# Fitting a nanobody to a YceI-like protein

The starting design is a nanobody that sits across the strands and nearby loops of a lipid/polyisoprenoid-binding YceI-like domain-containing protein from unclassified Gemmatimonadota. All structures and outcomes here are computational predictions, untested by experiment.

Target: MMDEVTRLRLDARSLGVEFIAWLGPFPVRGRFDDVRGTLVLAGTDIARTTLEVVVAAESLSTGLAARDRHLRGPSFLDARRHPFISFTSRRVQRDDGELRVAGTLLLRGRSCDVVSTCPVSRLDDAERSGHVSLRGRIDVPIREYGIAIPRGIDRLNPIFLVVGRRVRVHVSLVVPATLLRPMLLPAPAR

Starting nanobody: EVQLVESGGGLVQPGGSLRLSCAASDYSVILLIVGWYRQAPGKGREFVAAIGYLGTTFYADSVKGRFTISRDNSKNTVYLQMNSLRAEDTAVYYCAAYTDRRGAYDYWGQGTQVTVSS

A model of the two together, with the target as the first chain:
């Protein structure tokens, strides 16, 4: 029997991409304002679900225009040469109270495997609105994408950001509960 | 190794339309992220549009609403439909691809010339 497949196109109204980078112990928060995605659901089997998320590198915002221009530049995102960043899932597994999503991240023209985790234990609150809100986390090892932060960056510029070896990315997704409830919520208790 | 061949370029008047094709060989197009880039004389290469593994499309602001990227899996080909063409769209158009393999980088076609002139 062929399973029913549902394909949803997503944009910033239902899909968000935010990140945290660290300058030493100090967090710097940002987001990508231009985001697109596609969610593919195959029947009730969460393991056959796939997700693609694409963001415009130039839509990066951390709340400081000079820092944003620097982060879009050749030493970091290199947005002119690499205008989009994308994630595509390959495997989704449900492990008790969370989803584990393995996939490929294309960043700065390089592709590497990453794993995202997404808690599902708080779905009752999100379901009250008729929508399910999911938030996945990815820790991105930026050096594997050719992003190096040289110690020789001169200037007392407030955009001097010493990003550690990782950037934490949160991907949020809001979809109608009727599409996800059969896959994510347990059957009613007896 | 992916091979990409562009076609469909030519001379067109302002306001006209062209459809570019990017035929892939030696690799299935559904396993690629495919993008279109352009380079005008004396300028750097500029992003135009991309289509992802699951069909997610993304466009540069300068072409939104005028250009449409699409994929035909049966022909292993990605298309760029260009409508309402303007003189500033004149460039050599290249298609490029990323594979799903770790460590794979851009693959580029040889380019096709688009000239918008009255």
């Amino acid at each position: 029997m062929m399973d029913e497949v549902t394909r949803l196109r997503l944009d910033a109204r239902s899909l968000g991409v935010e990140f945290i980078a660290w300058l030493g112990p100090f967090p710097v928060r940002g987001r990508f304002d231009d985001v697109r995605g596609t969610l593919v659901l195959a029947g009730t089997d969460i393991a056959r679900t796939t997700l693609e998320v694409v963001v415009a590198a130039e839509s990066l915002s951390t709340g400081l225009a000079a820092r944003d221009r620097h982060l879009r530049g050749p030493s970091f995102l290199d947005a002119r040469r690499h205008p989009f960043i994308s994630f595509t899932s390959r495997r989704v597994q449900r492990d008790d109270g969370e989803l584990r999503v393995a996939g490929t991240l294309l960043l700065r023209g390089r592709s590497c495997d990453v794993v995202s985790t997404c808690p599902v234990s708080r779905l009752d609150d999100a379901e009250r609105s008729g929508h399910v809100s999911l938030r996945g986390r990815i820790d991105v090892p930026i050096r594997e994408y050719g992003i190096a932060i040289p110690r020789g960056i001169d200037r007392l510029n407030p955009i001097f950001l010493v990003v550690g070896r990782r950037v934490r990315v949160h991907v949020s997704l809001v979809v109608p509960a009727t599409l996800l409830r059969p896959m994510l919520l347990p059957a009613p208790a007896r | 190794e992916v091979q990409l061949v562009e076609s469909g370029g030519g001379l067109v008047q302002p306001g006209g339309s062209l459809r570019l094709s990017c035929a892939a060989s030696d690799y299935s197009v559904i396993l690629l992220i495919v993008g279109w880039y352009r380079q005008a004389p004396g300028k750097g290469r500029e992003f135009v549009a991309a289509i992802g593994y699951l069909g997610t499309t993304f466009y540069a602001d300068s072409v939104k609403g005028r250009f449409t990227i699409s994929r035909d899996n049966s022909k292993n080909t990605v298309y760029l439909q260009m409508n309402s063409l303007r003189a500033e769209d004149t460039a050599v158009y290249y298609c490029a691809a990323y594979t799903d393999r770790r460590g794979a980088y851009d693959y580029w076609g040889q380019g096709t010339q688009v000239t918008v002139s009255s």

Numbering is sequential along each chain, with no antibody scheme. Among the nanobody's binding loops, CDR2 lies over target Thr38, Glu52 and Val54, CDR1 touches target Phe84, and CDR3 reaches target Leu106 and Ser111. Each candidate makes one substitution in the template, the best design so far.

## CDR2 and CDR1 on the strands

We begin with tyrosine in place of Phe58, which rests against target Asp34, Val54, Ala56 and Phe84. With this substitution, binding would probably be severely compromised. No reliable pose emerges to show why an added hydroxyl costs so much in this template.

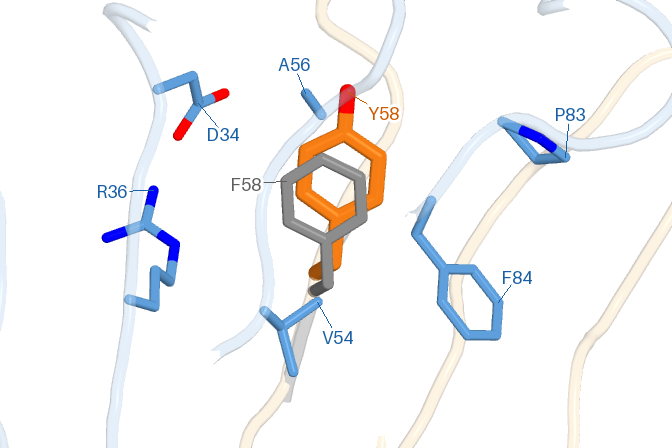
Tyrosine (orange) in place of Phe58 (gray), with target residues including Asp34, Val54 and Phe84 in blue. Only one of the repeated predictions is pictured each time, with dashes for its possible hydrogen bonds; the discussion ignores those that don't recur across predictions.

Next comes asparagine in place of Tyr53, which touches target Thr88 and hydrogen-bonds through its backbone to target Glu52. Predicted binding is much higher, and this becomes the template. Both contacts survive, while binder Ile33 gains packing against target Val54, Ser86 and Leu106. Shedding the bulky ring may let the neighboring loop settle closer.

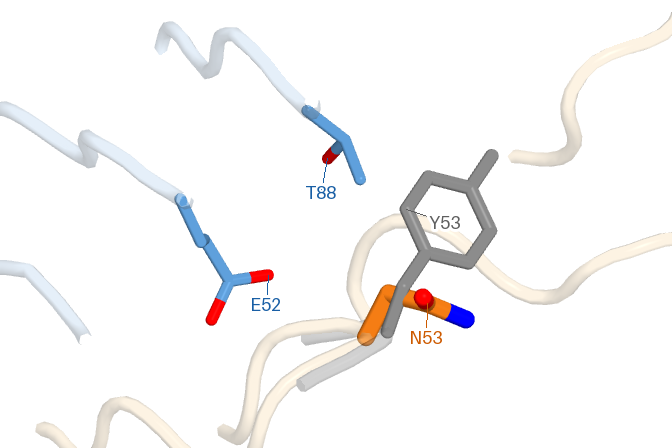
Asparagine in place of Tyr53, beside target Glu52 and Thr88.

In CDR1, asparagine in place of Ile33 changes the side chain lying on target Val54, Ser86 and Leu106. This binder is expected to engage far less tightly than the template. Asn33 hydrogen-bonds to target Ser86 but leaves target Val54, suggesting that a polar amide serves this largely hydrophobic patch poorly.

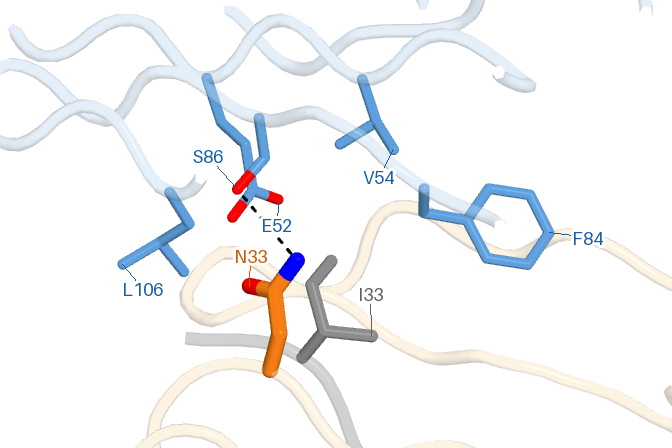
Asparagine in place of Ile33, with target Val54, Ser86 and Leu106.

Binder Leu54 covers target Thr38, Thr50, Leu51 and Glu52. With valine in its place, the modelled complex shows essentially unchanged binding, and the template keeps leucine. Valine no longer reaches target Leu51, but its backbone still bonds to target Arg7 and Glu52, which may matter more than side-chain length.

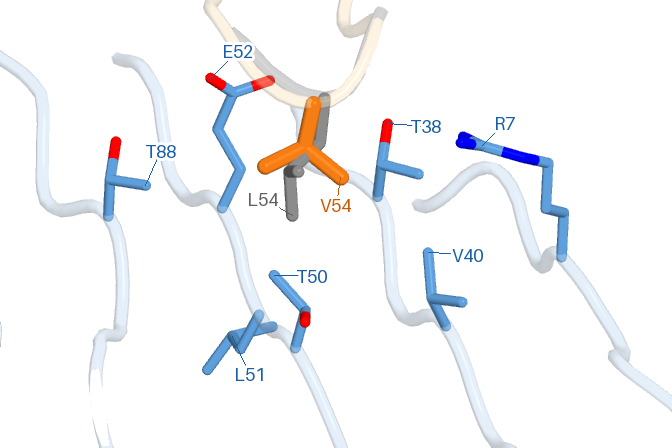
Valine in place of Leu54, with target Arg7, Thr38, Thr50 and Glu52.

Binder Gly52 only grazes target Glu52. If asparagine took its place, binding would probably suffer greatly. The candidate has no dependable pose; perhaps there is no room for a side chain, or the loop needs glycine's flexibility.

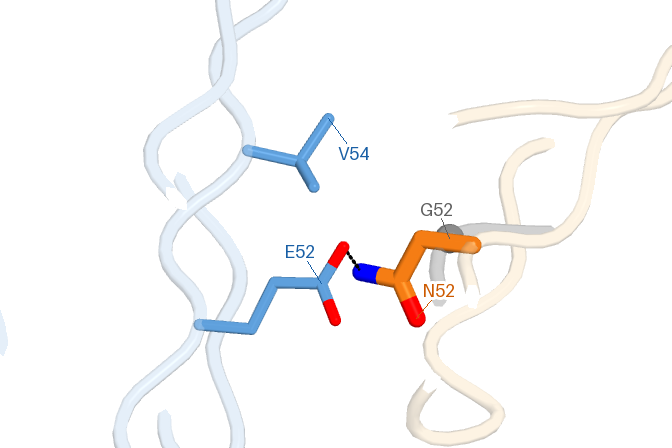
Asparagine in place of Gly52, near target Glu52 and Val54.

## Around the target's Leu106 and Ser111

In CDR3, Tyr98 lies against target His82, Leu106 and Gly109, hydrogen-bonding to that histidine and to the backbone of target Arg81. For methionine in its place, predicted binding is lower. Met98 contacts target Leu106, Arg110 and Ser111 but makes neither hydrogen bond, so packing alone seems insufficient.

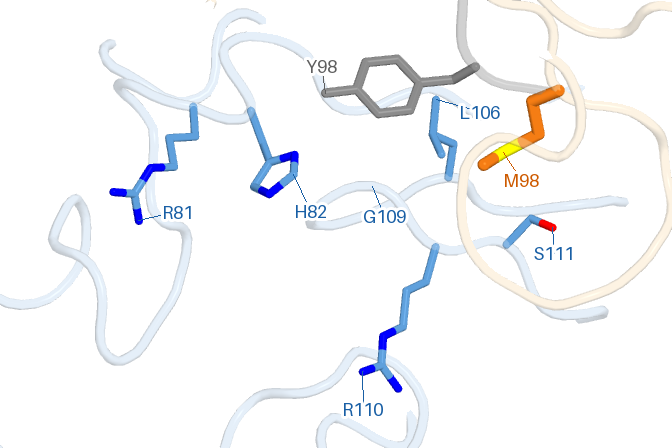
Methionine in place of Tyr98, with target Arg81, His82 and Leu106.

Binder Arg101 bonds through its backbone to target Ser111. The binder bearing leucine in its place is predicted to hold far less tightly than the template. Its pose is uncertain, and the old backbone contact does not explain why the side chain matters.

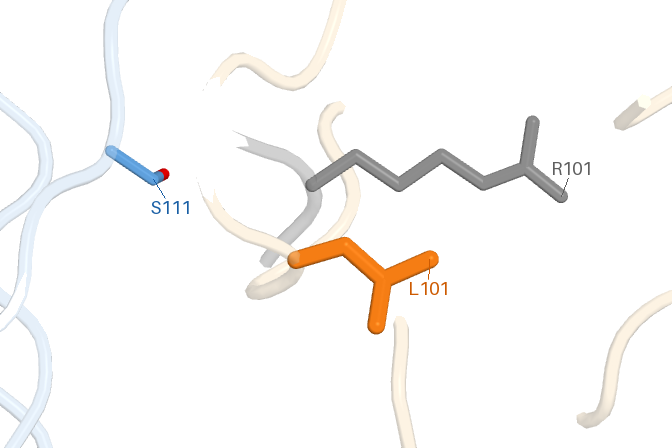
Leucine in place of Arg101, near target Ser111.

Leu32 in CDR1 brushes a stretch of target that includes Ser86, Thr88 and Leu106. With tyrosine in its place, the computed complex shows impaired binding. The ring settles on target Thr88 and Leu106, but binder Ile33 loses target Val54 and Ser86. The extra bulk apparently displaces its neighbor.

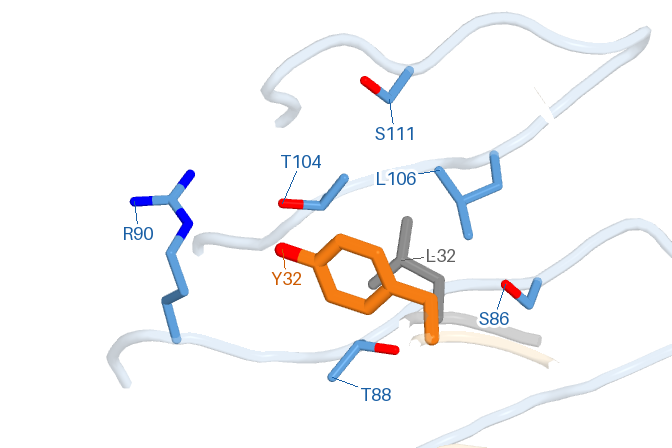
Tyrosine in place of Leu32, with target Ser86, Thr88 and Leu106.

Tyr105 in CDR3 makes only glancing contact with target Gly109. With phenylalanine in its place, binding would probably be about the same, so the template stands. The new ring skims target Gly109 and Arg110, and the hydroxyl appears dispensable.

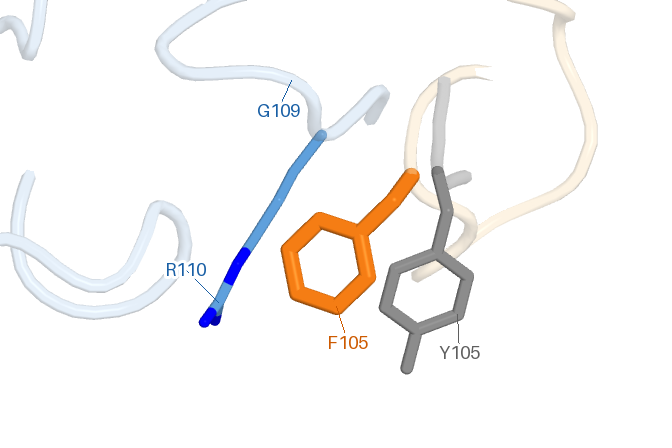
Phenylalanine in place of Tyr105, near target Gly109 and Arg110.

## The CDR2 contacts near target Arg36

In the current template, Phe58 rests on target Arg36, Val54 and Phe84. For glutamate in its place, predicted binding is much lower. No trustworthy pose results, but a charge probably fits badly against valine and phenylalanine, even with an arginine nearby.

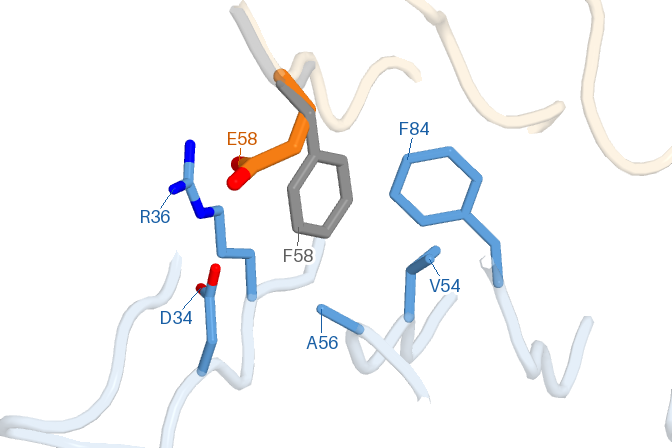
Glutamate in place of Phe58, overlaid on the template's pose with target Arg36, Val54 and Phe84.

Binder Thr56 fits against target Arg36, Gly37 and Val54 and hydrogen-bonds to target Thr38 and Glu52. With phenylalanine in its place, the binder is expected to engage far more weakly than the template. The ring reaches target Phe84 and Ser86, but only the residue's backbone hydrogen bond survives. Threonine's small size and hydroxyl both seem to matter.

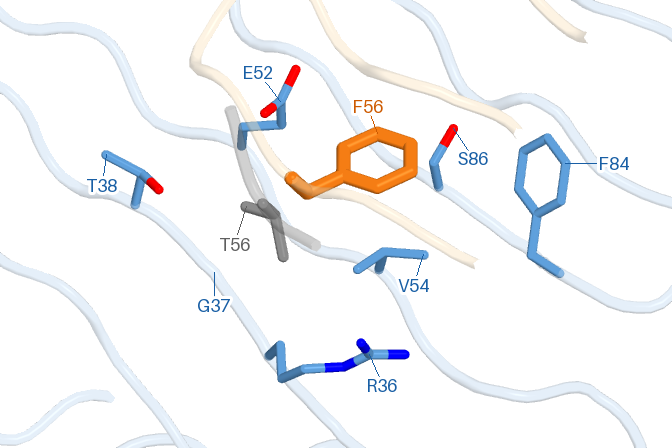
Phenylalanine in place of Thr56, with target Thr38, Glu52 and Phe84.

## The CDR3 edge

Threonine in place of Tyr105 removes the ring that brushes target Gly109. Following this substitution, the modelled complex shows improved binding, and the template now carries Thr105 alongside Asn53. Threonine only grazes target His82 and Gly109, so direct contacts do not explain the gain.

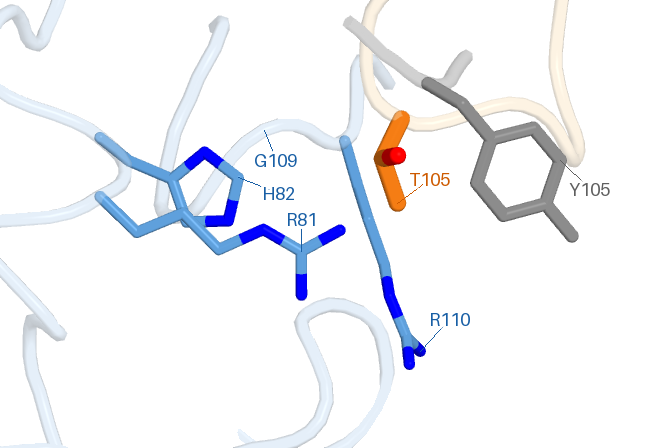
Threonine in place of Tyr105, near target His82 and Gly109.

Binder Asp100 meets target Ser111 through a backbone hydrogen bond. If tyrosine took its place, binding would probably be compromised. The bond persists and the ring adds contact with target Thr104, leaving the loss unexplained.

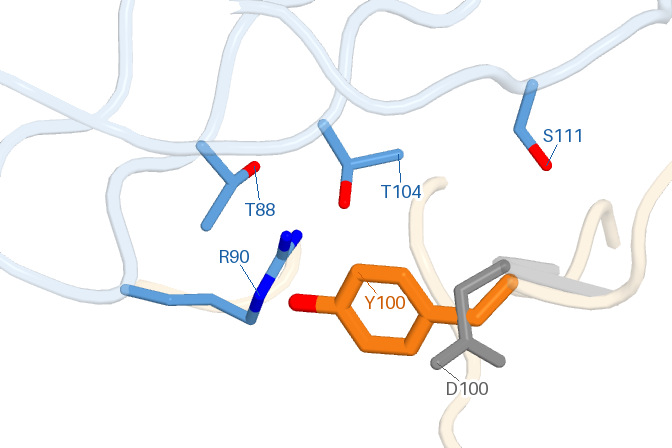
Tyrosine in place of Asp100, with target Thr104 and Ser111.

## Across the binding face

Tyrosine in place of Phe58 returns, now on a template with Asn53 and Thr105, where the ring touches target Arg36, Val54 and Phe84. Predicted binding is steady, and phenylalanine stays. Tyr58 keeps that packing and hydrogen-bonds to the backbones of target Asp34 and Val54. Given its heavy cost in the starting design, tolerance for the hydroxyl seems to depend on the rest of the binder.

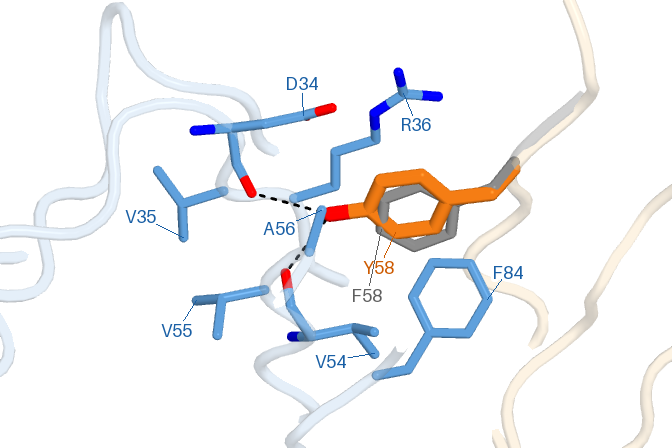
Tyrosine in place of Phe58, with target Asp34, Arg36, Val54 and Phe84.

Binder Thr99 uses its backbone to bond to target Ser111. The binder bearing serine in its place is predicted to engage about as tightly as the template, which is retained. The bond remains, and threonine's methyl group seems to add little.

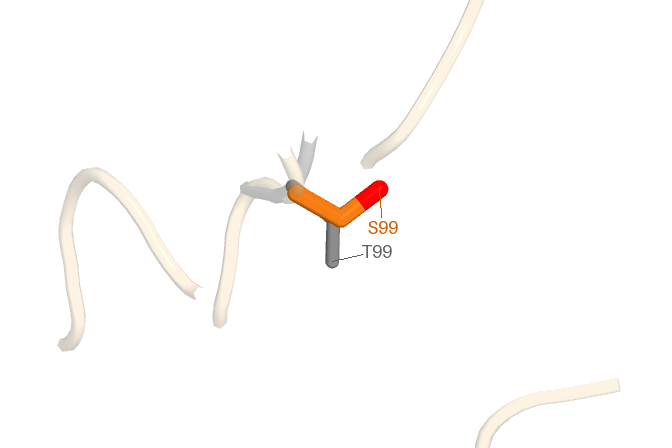
Serine in place of Thr99, with no target residue close enough to draw.

Phenylalanine in place of Ile33 enlarges the side chain on target Val54, Ser86 and Leu106. The computed complex shows sharply impaired binding. The ring keeps those partners and adds target Phe84, but the nanobody shifts, and its Tyr98 and Thr99 lose their hydrogen bonds to the target. Together with the asparagine result, this suggests a site selective for both size and hydrophobicity.

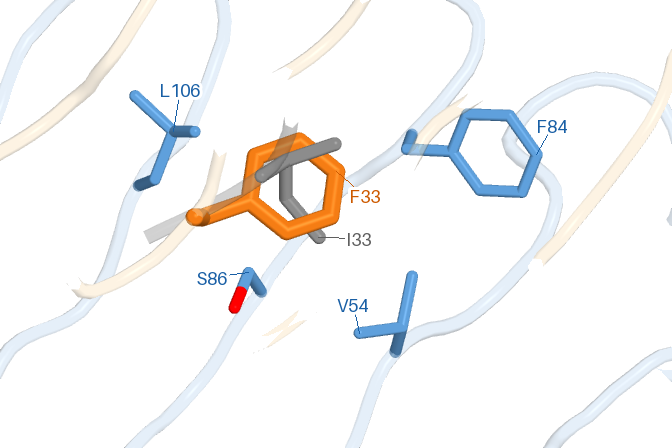
Phenylalanine in place of Ile33, with target Val54, Phe84, Ser86 and Leu106.

Binder Leu54 still lies over target Thr38, Thr50, Leu51 and Glu52. With tyrosine in its place, binding would probably be little affected, and the substitution is not kept. Tyr54 preserves those contacts, reaches target Thr88 and bonds to the backbone of target Ser89. As with valine, the retained backbone bonds to target Arg7 and Glu52 may be what counts.

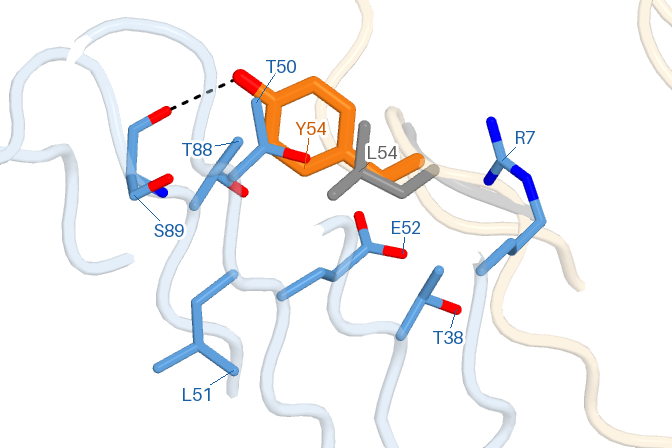
Tyrosine in place of Leu54, with target Arg7, Glu52, Thr88 and Ser89.

## The whole interface

The best design carries asparagine in place of Tyr53 and threonine in place of Tyr105, and its predicted binding is far better than that of the starting design.

Final nanobody: EVQLVESGGGLVQPGGSLRLSCAASDYSVILLIVGWYRQAPGKGREFVAAIGNLGTTFYADSVKGRFTISRDNSKNTVYLQMNSLRAEDTAVYYCAAYTDRRGATDYWGQGTQVTVSS

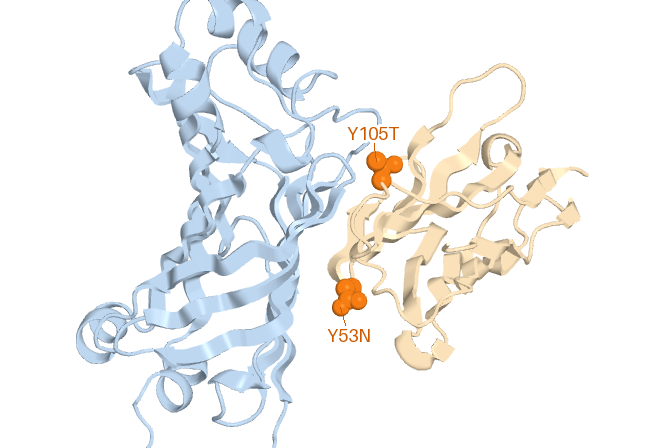
The final complex, with the target pale blue, the binder pale orange, and binder Asn53 and Thr105 as orange spheres.

The predictions favor a binder that hydrogen-bonds on either side of a closely fitted hydrophobic center. On one side, the CDR2 backbone and the hydroxyl of Thr56 hold target Glu52 and its neighbors. On the other, binder Tyr98 bonds to target Arg81 and His82, while the CDR3 backbone meets target Ser111. Between them, binder position 33 suits a medium aliphatic side chain against target Val54 and Leu106, and position 58 an aromatic ring against target Phe84, most dependably phenylalanine.

Around these anchors, the predictions prefer small polar residues at binder positions 53 and 105, allow some variety at 54 and 99, and favor keeping Gly52, Asp100 and Arg101. They argue against aromatic bulk at 32, 33 or 56, an amide at 33 and a negative charge at 58. Extra contacts are not expected to help if they disturb the packing and hydrogen bonds already in place.